Nanobody variants against the phage PhiH1 repressor-like protein

The target was the phage PhiH1 repressor-like protein from Haloferax: MRRRADWWVLADDMILEYISDEGTGTPKVISKEIDRSQGYVNQRCSLLESYGLLTKVARGVYTLSEAGKQYLSEDLDASTLEKSE

The starting nanobody, numbered sequentially along its chain, was: QVQLVESGGGLVQPGGSLRLSCVASGFTESDRNERSVGWFRQAPGKEREGLSRIGLDYSSDTSYSDSVKGRFTISRDNAKNTVYLQMNSLKPEDTAVYYCARGYSYLLRVGRYDYWGQGTQVTVSS

A model of the two together, with the target as the first chain:
């Protein structure tokens, strides 16, 4: 079972899975697949990046970080992550 | 050991309704950690496509493809280990073999589902 933090929502798992499959993702493309608004996905991508689970490689373009890969493989407890400021 | 069996397919007129059932057997405590049960379909000569999924580890979170949203409804009955697909306003283009599947995913992607039923034929024709 994946180990989530208190702030975790289901969309976060969907976003990470999408980017794991595709290599990269944008809020626009991800929002269509997971049936959420683009604004909501944008907020979640920014949050996941601030916790180190995504890497922003260009404006609005995200890849999966090593921590993101470890979370999906159940090797990382997301509750141990700290938000970067 | 885990087996999925679909039922409820058949011939129906355009505008009609069908309810598909997906019964799981061999269910164990480890199977409750799977993320989703999904419904997929495949028409002759086409790729298998995802239609809807329902989460097993959250309170019935659901997703729908644009092609069926508003017409199809997924639900589950945990006491019966059964997932349902209620299909309304059926169209000829809904004609396909319908499959249920289980996978460790929250997405509607064929490659993320590891256990598949045998399929049930749905034919929408006058």
């Amino acid at each position: 079972m994946r180990r989530r933090a208190d702030w975790w929502v289901l969309a976060d798992d969907m976003i990470l899975e999408y980017i794991s499959d595709e290599g990269t993702g944008t809020p626009k493309v991800i929002s269509k697949e997971i049936d959420r608004s683009q604004g909501y996905v944008n907020q979640r991508c920014s949050l996941l990046e601030s916790y180190g689970l995504l890497t922003k490689v260009a404006r609005g373009v995200y890849t999966l970080s090593e921590a993101g890969k470890q979370y999906l493989s159940e090797d990382l407890d997301a509750s141990t992550l700290e938000k970067s400021e | 050991q885990v087996q999925l069996v679909e039922s409820g397919g058949g011939l129906v007129q355009p505008g009609g309704s069908l309810r598909l059932s997906c019964v799981a057997s061999g269910f164990t405590e480890s199977d409750r950690n799977e993320r989703s049960v999904g419904w997929f379909r495949q028409a002759p000569g086409k790729e298998r496509e995802g239609l809807s999924r329902i989460g097993l580890d959250y309170s019935s979170d659901t997703s729908y493809s644009d092609s069926v949203k508003g017409r199809f409804t997924i639900s589950r009955d945990n006491a019966k280990n059964t997932v349902y697909l209620q299909m309304n306003s059926l169209k000829p283009e809904d004609t396909a073999v319908y499959y249920c599947a289980r996978g460790y995913s929250y997405l509607l992607r064929v490659g993320r589902y590891d256990y598949w039923g045998q399929g049930t034929q749905v034919t929408v024709s006058s």

Nothing here was measured experimentally; all structures and binding effects were computational predictions.

1. The first candidate put leucine in place of the binder's Asp61, a CDR2 residue that lay against target Leu10 and formed a salt bridge with target Arg36. Predicted affinity decreased sharply from that of the starting design, which remained the running best. Leucine still touched Leu10 but could not pair with Arg36, and that loss probably mattered.

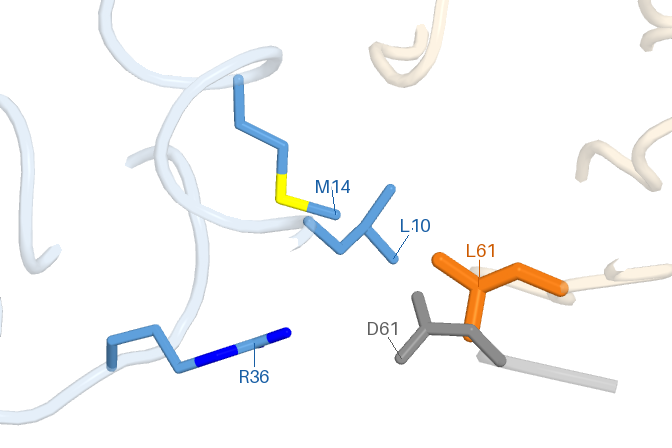
Leucine (new side chain, orange) in place of Asp61 (old, gray), with target Leu10, Met14 and Arg36 in blue. Only one of the repeated predictions is pictured each time, with dashes for its possible hydrogen bonds; a bond that most other predictions lack is treated as absent in the text.

2. Next came glycine in place of Arg112 in CDR3. The arginine paired with target Asp21, rested on target Glu17 and hydrogen-bonded to its backbone, and sat near the like-charged target Arg2. Predicted affinity was essentially unchanged, and the substitution was not kept. Glycine made no lasting target contact, so arginine's attractions may have been offset by repulsion from Arg2.

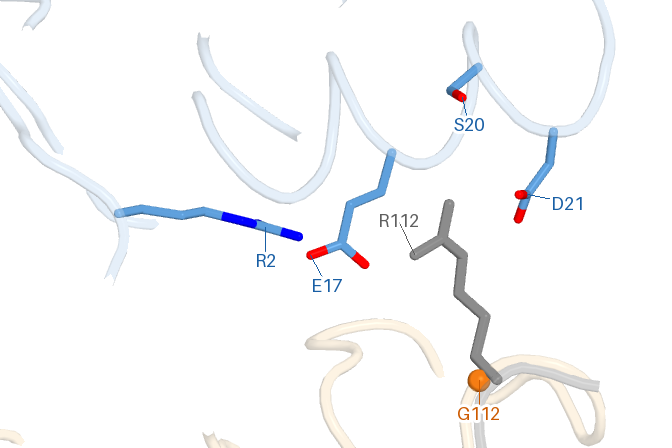
Glycine in place of Arg112, with target Arg2, Glu17, Ser20 and Asp21.

3. Threonine in place of Asp61 revisited the contact with target Leu10 and Arg36. This was predicted to destabilize the complex. Like leucine, threonine kept the Leu10 contact and lost the salt bridge, which suggested that a neutral polar group could not stand in for the charge.

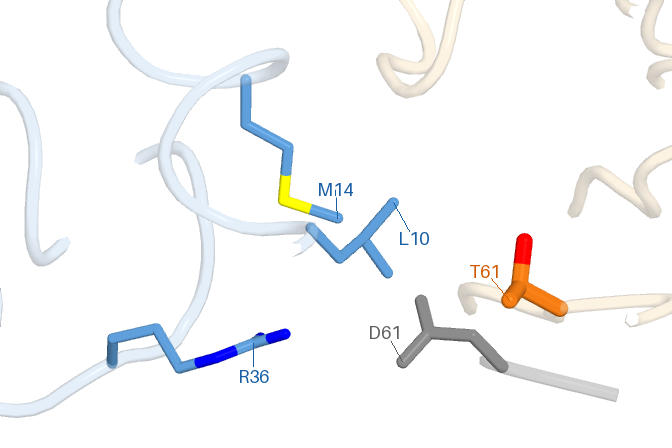
Threonine in place of Asp61, with target Leu10, Met14 and Arg36.

4. This candidate had leucine in place of Tyr106 and tyrosine in place of Arg112, the partner of target Asp21. From CDR3, Tyr106 lay across target Leu10, Asp13 and Met14, hydrogen-bonding to target Arg4 and, through its backbone, to Glu17. A large decrease in predicted affinity followed. Leucine kept the packing and backbone bond but lost Arg4, while Tyr112 hydrogen-bonded to Asp21. Since glycine had been tolerated at 112, position 106 was the likelier cause, though it was not isolated.

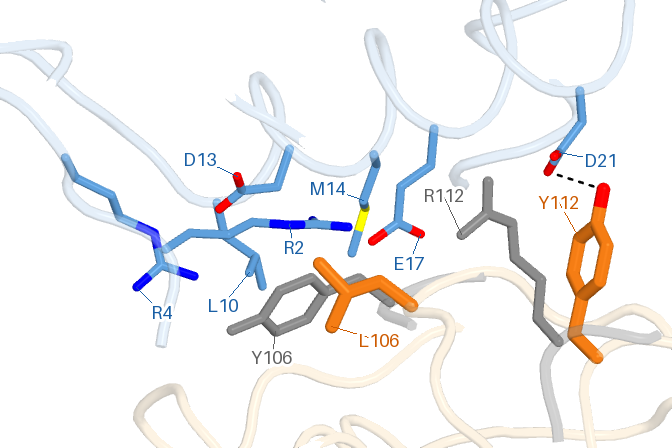
Leucine in place of Tyr106 and tyrosine in place of Arg112, with target residues including Arg4, Leu10 and Asp21.

5. Serine in place of Tyr106, the ring over target Leu10, Asp13 and Met14, came with asparagine in place of Arg109. That CDR3 arginine leaned on target Tyr18 and formed salt bridges with target Asp21, Glu22 and Glu33. The pair was predicted to destabilize the complex greatly. Serine hydrogen-bonded only to Glu17, and asparagine only to Asp21. Lost packing, lost charge pairing or both could have been responsible.

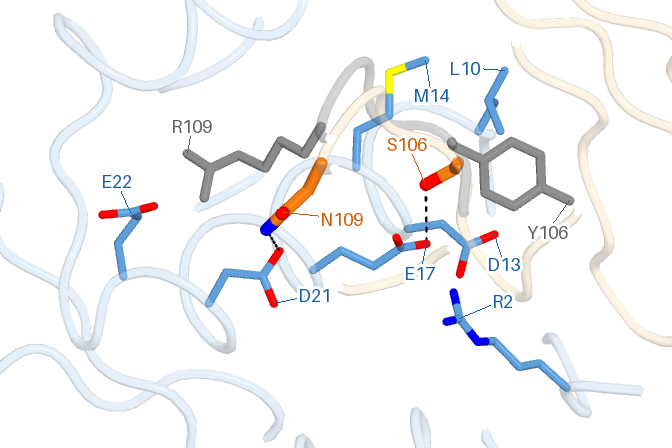
Serine in place of Tyr106 and asparagine in place of Arg109, with target residues including Met14, Glu17 and Asp21.

6. Tyrosine in place of Leu107 changed a CDR3 residue nestled against target Met14, Glu17 and Tyr18. Predicted affinity decreased steeply. No reliable binding arrangement emerged, so new contacts could not be assigned. The larger, rigid ring may have fitted this helical surface poorly.

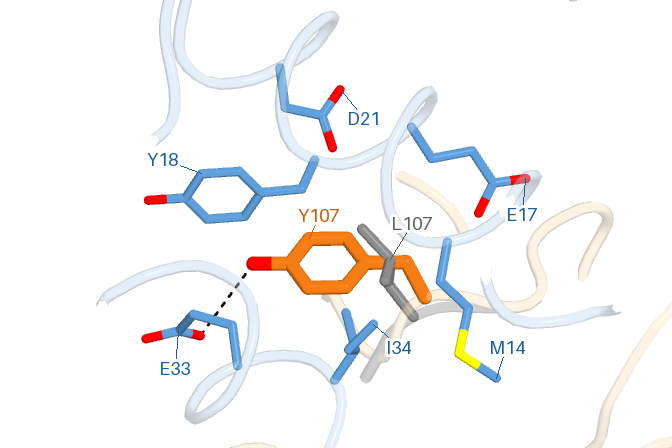
Tyrosine in place of Leu107, with target residues including Met14, Glu17 and Tyr18.

7. Histidine in place of Arg35 was combined with serine in place of Arg112. In CDR1, Arg35 touched target Arg2 and lay near target Arg4, while Arg112 engaged target Glu17 and Asp21. The complex was predicted to be strongly destabilized. The binder's placement was uncertain, leaving no contacts to explain why removing apparent charge conflicts went badly.

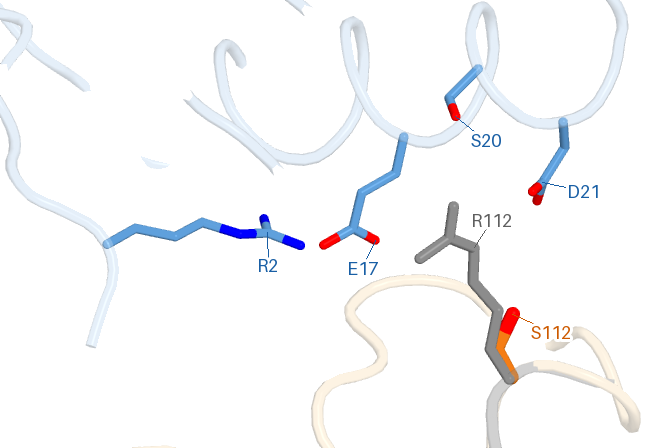
Serine in place of Arg112, overlaid on the earlier design's pose, with target Arg2, Glu17, Ser20 and Asp21.

8. Another candidate carried histidine in place of Tyr58, which rested on target Arg4 from CDR2, and tyrosine in place of Leu107, the neighbour of target Met14, Glu17 and Tyr18. Predicted affinity decreased greatly. His58 made no persistent contact, and Tyr107 hydrogen-bonded to target Asp21 but left Met14. Binder Arg109 also slipped off Tyr18. Given its effect alone, Tyr107 could have accounted for the decline.

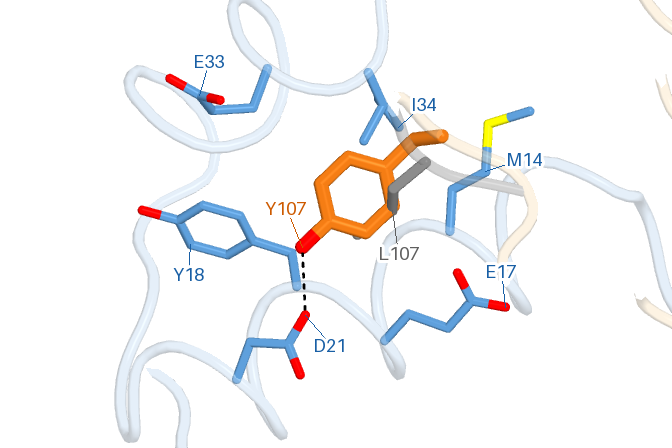
Tyrosine in place of Leu107, with target residues including Met14, Tyr18 and Asp21.

9. Asparagine in place of Leu107 and histidine in place of Arg112 altered residues that together spanned the target helix from Met14 to Asp21. They were predicted to destabilize the complex severely, and the binding geometry was unresolved. A polar amide plausibly suited Met14 less well than leucine did, but histidine's share was unknown.

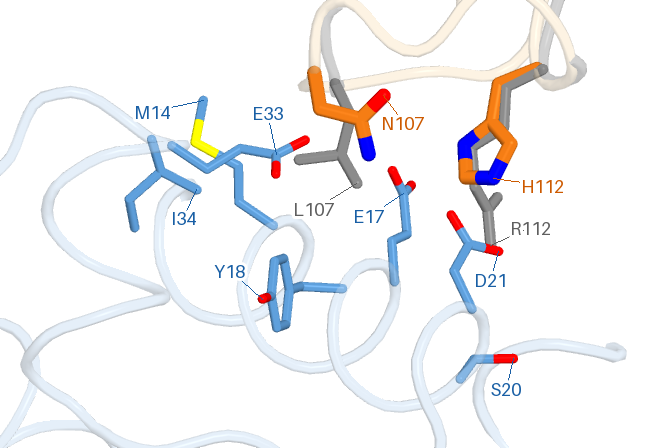
Asparagine in place of Leu107 and histidine in place of Arg112, overlaid on the earlier design's pose, with target residues including Met14, Glu17 and Asp21.

10. Aspartate in place of Tyr58, which touched target Arg4, accompanied lysine in place of Arg112, which engaged target Glu17 and Asp21 near Arg2. Predicted affinity increased greatly, and this candidate became the running best, with both substitutions carried forward. Lys112 kept the Asp21 salt bridge without approaching Arg2, while Asp58 had no steady partner. Reduced repulsion may have helped, as may an added negative charge near the target's arginine-rich N-terminus, but neither substitution could be credited alone.

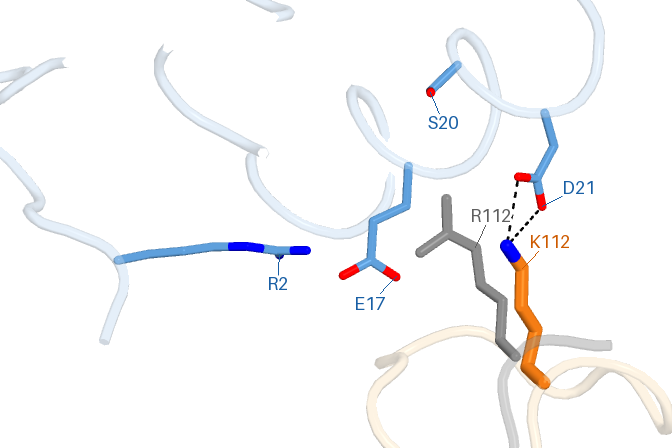
Lysine in place of Arg112, with target Arg2, Glu17, Ser20 and Asp21.

11. On that background came glutamate in place of Asp61, the partner of target Leu10 and Arg36, and valine in place of Leu107, now against target Met14 and Glu17. The result was a steep decrease in predicted affinity, with no dependable model of the complex. Both substitutions preserved chemical character, which suggested that length or shape mattered at one or both sites.

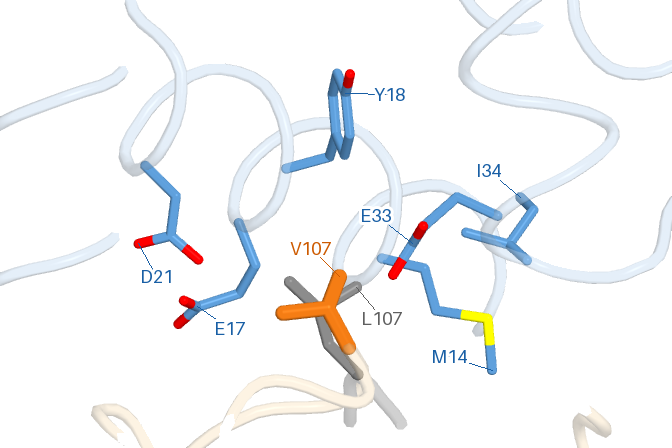
Valine in place of Leu107, with target residues including Met14, Glu17 and Tyr18.

12. Tyrosine in place of Leu107, beside target Met14 and Glu17, was paired with isoleucine in place of Arg109, the counter-charge to target Asp21, Glu22 and Glu33. Together they were predicted to destabilize the complex markedly. The binder could not be placed with confidence. Tyrosine had already been harmful alone, and a hydrocarbon facing the acidic cluster may have added to the cost.

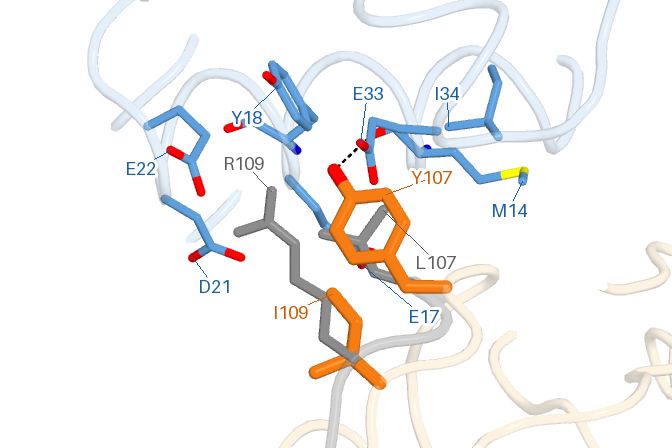
Tyrosine in place of Leu107 and isoleucine in place of Arg109, with target residues including Met14, Asp21, Glu22 and Glu33.

13. The next candidate had aspartate in place of Ser59, which grazed target Leu10 from CDR2, and isoleucine in place of Val110, a CDR3 residue without a regular target contact. Predicted affinity decreased. Neither new side chain engaged the target consistently, so the contacts did not explain the result.

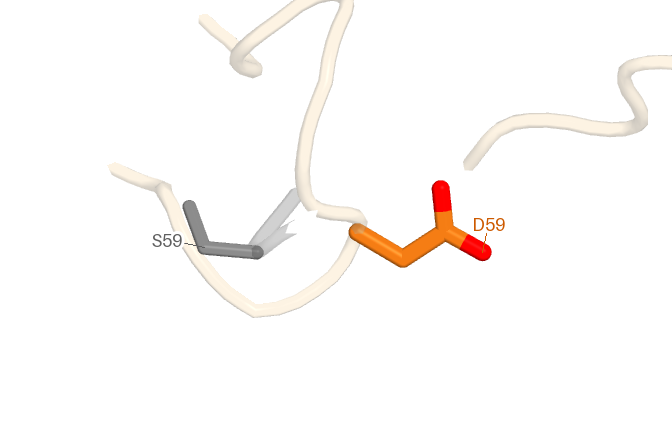
Aspartate in place of Ser59, with the old binder overlaid on the new pose and no target residue close enough to draw.

14. Phenylalanine in place of Asp57, a CDR2 residue that only brushed target Arg4 and Leu10 in the running best, came with methionine in place of Tyr106, which bonded to Arg4 and covered the target helix from Leu10 to Glu17. This combination was predicted to destabilize the complex. Phe57 reached target Met1, and Met106 kept much of the packing but lost the Arg4 bond. Binder Asp61 also lost its salt bridge with target Arg36. Either polar loss could have contributed.

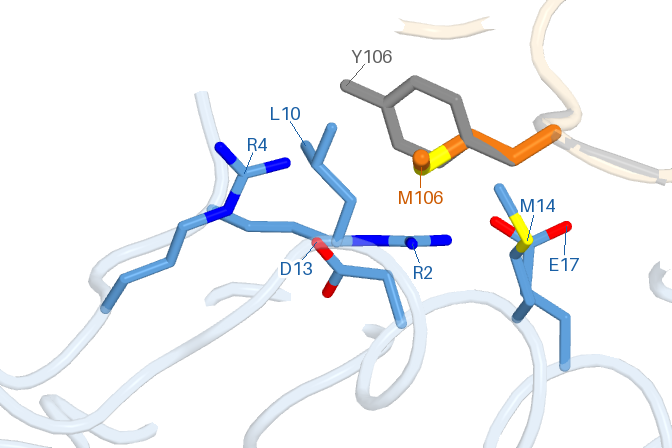
Methionine in place of Tyr106, with target residues including Arg4, Leu10, Asp13 and Met14.

15. Asparagine in place of Lys112 changed a residue salt-bridged to target Asp21. Predicted affinity decreased sharply. Asparagine held Asp21 by a hydrogen bond instead, and binder Tyr106 no longer rested on target Glu17. The lost charge may have mattered in this background. It was not a universal requirement, since glycine had matched arginine earlier, but lysine perhaps offered attraction without arginine's repulsion.

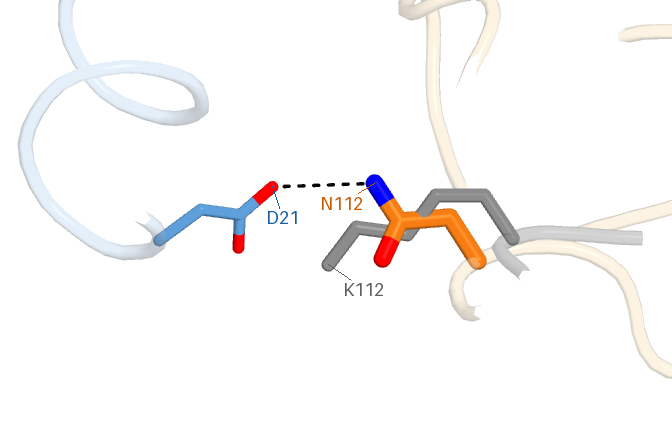
Asparagine in place of Lys112, with target Asp21.

16. Alanine in place of Gly55 added a methyl group at a CDR2 position with no sustained target contact. It was predicted to stabilize the complex, and this candidate became the running best. Alanine only just reached target Leu10. That light touch or a less flexible backbone might have helped, though the contacts alone explained little.

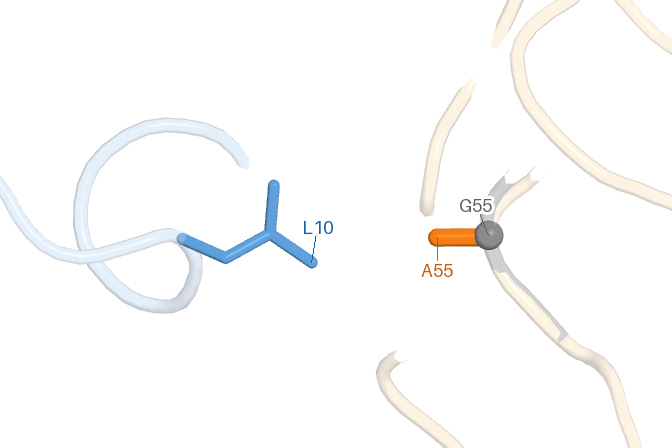
Alanine in place of Gly55, with target Leu10.

17. With Ala55 retained, glutamate in place of Asp57 was combined with arginine in place of Tyr106. Asp57 now formed a salt bridge with target Arg4, while Tyr106 hydrogen-bonded to Arg4 and lay on target Leu10, Asp13 and Glu17. Predicted affinity decreased greatly, and no trustworthy arrangement was found. Arg106 may have repelled Arg4, or the longer acid may have disturbed the salt bridge.

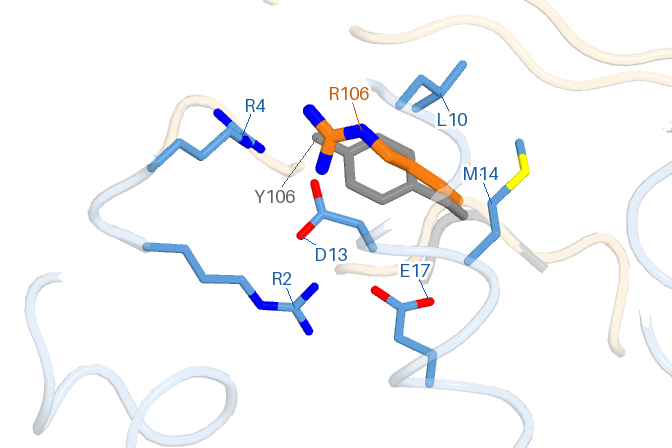
Arginine in place of Tyr106, with target residues including Arg4, Leu10, Asp13 and Glu17.

The best design overall was candidate 16, with alanine in place of Gly55, aspartate in place of Tyr58 and lysine in place of Arg112. Its predicted affinity was far above that of the start, and its interface was modelled with confidence.

Its sequence was: QVQLVESGGGLVQPGGSLRLSCVASGFTESDRNERSVGWFRQAPGKEREGLSRIALDDSSDTSYSDSVKGRFTISRDNAKNTVYLQMNSLKPEDTAVYYCARGYSYLLRVGKYDYWGQGTQVTVSS

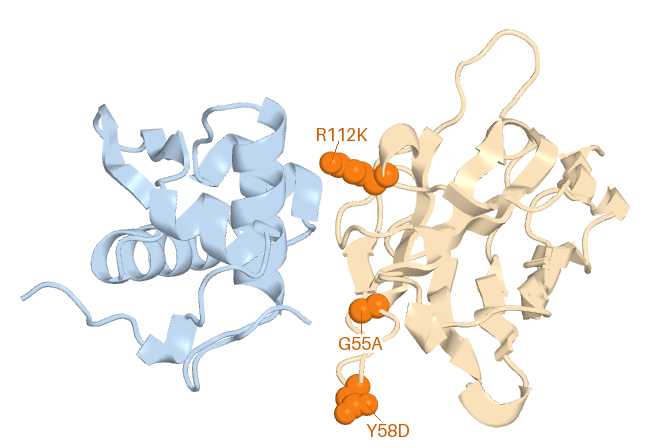
The whole final complex, with the target in pale blue, the binder in pale orange and side chains that differ from the start as orange spheres.

The predictions favored a CDR3 that combined close packing with complementary charge. Binder Tyr106 covered the target helix around Leu10 and Asp13 while hydrogen-bonding to target Arg4, and binder Leu107 fitted against target Met14 and Glu17. Binder Arg109 met the target's acidic Asp21, Glu22 and Glu33, and lysine was preferred to asparagine at binder position 112, opposite Asp21. The evidence for positions 106 and 109 came only from combined substitutions.

In CDR2, the predictions favored acids facing the target's arginines, most clearly Asp61 opposite Arg36 and more tentatively Asp57 opposite Arg4. They also favored alanine at binder position 55 and, in company with Lys112, aspartate at 58. Binder Ser105 bonded to target Glu17 and framework Lys69 paired with target Asp35, but neither was varied.

The clearest things to avoid were neutral side chains at binder position 61, tyrosine at 107 and exchanging Lys112 for asparagine. Every candidate that replaced Tyr106, Leu107 or Arg109 lost predicted affinity, so the predictions favored keeping that core intact and making changes around it.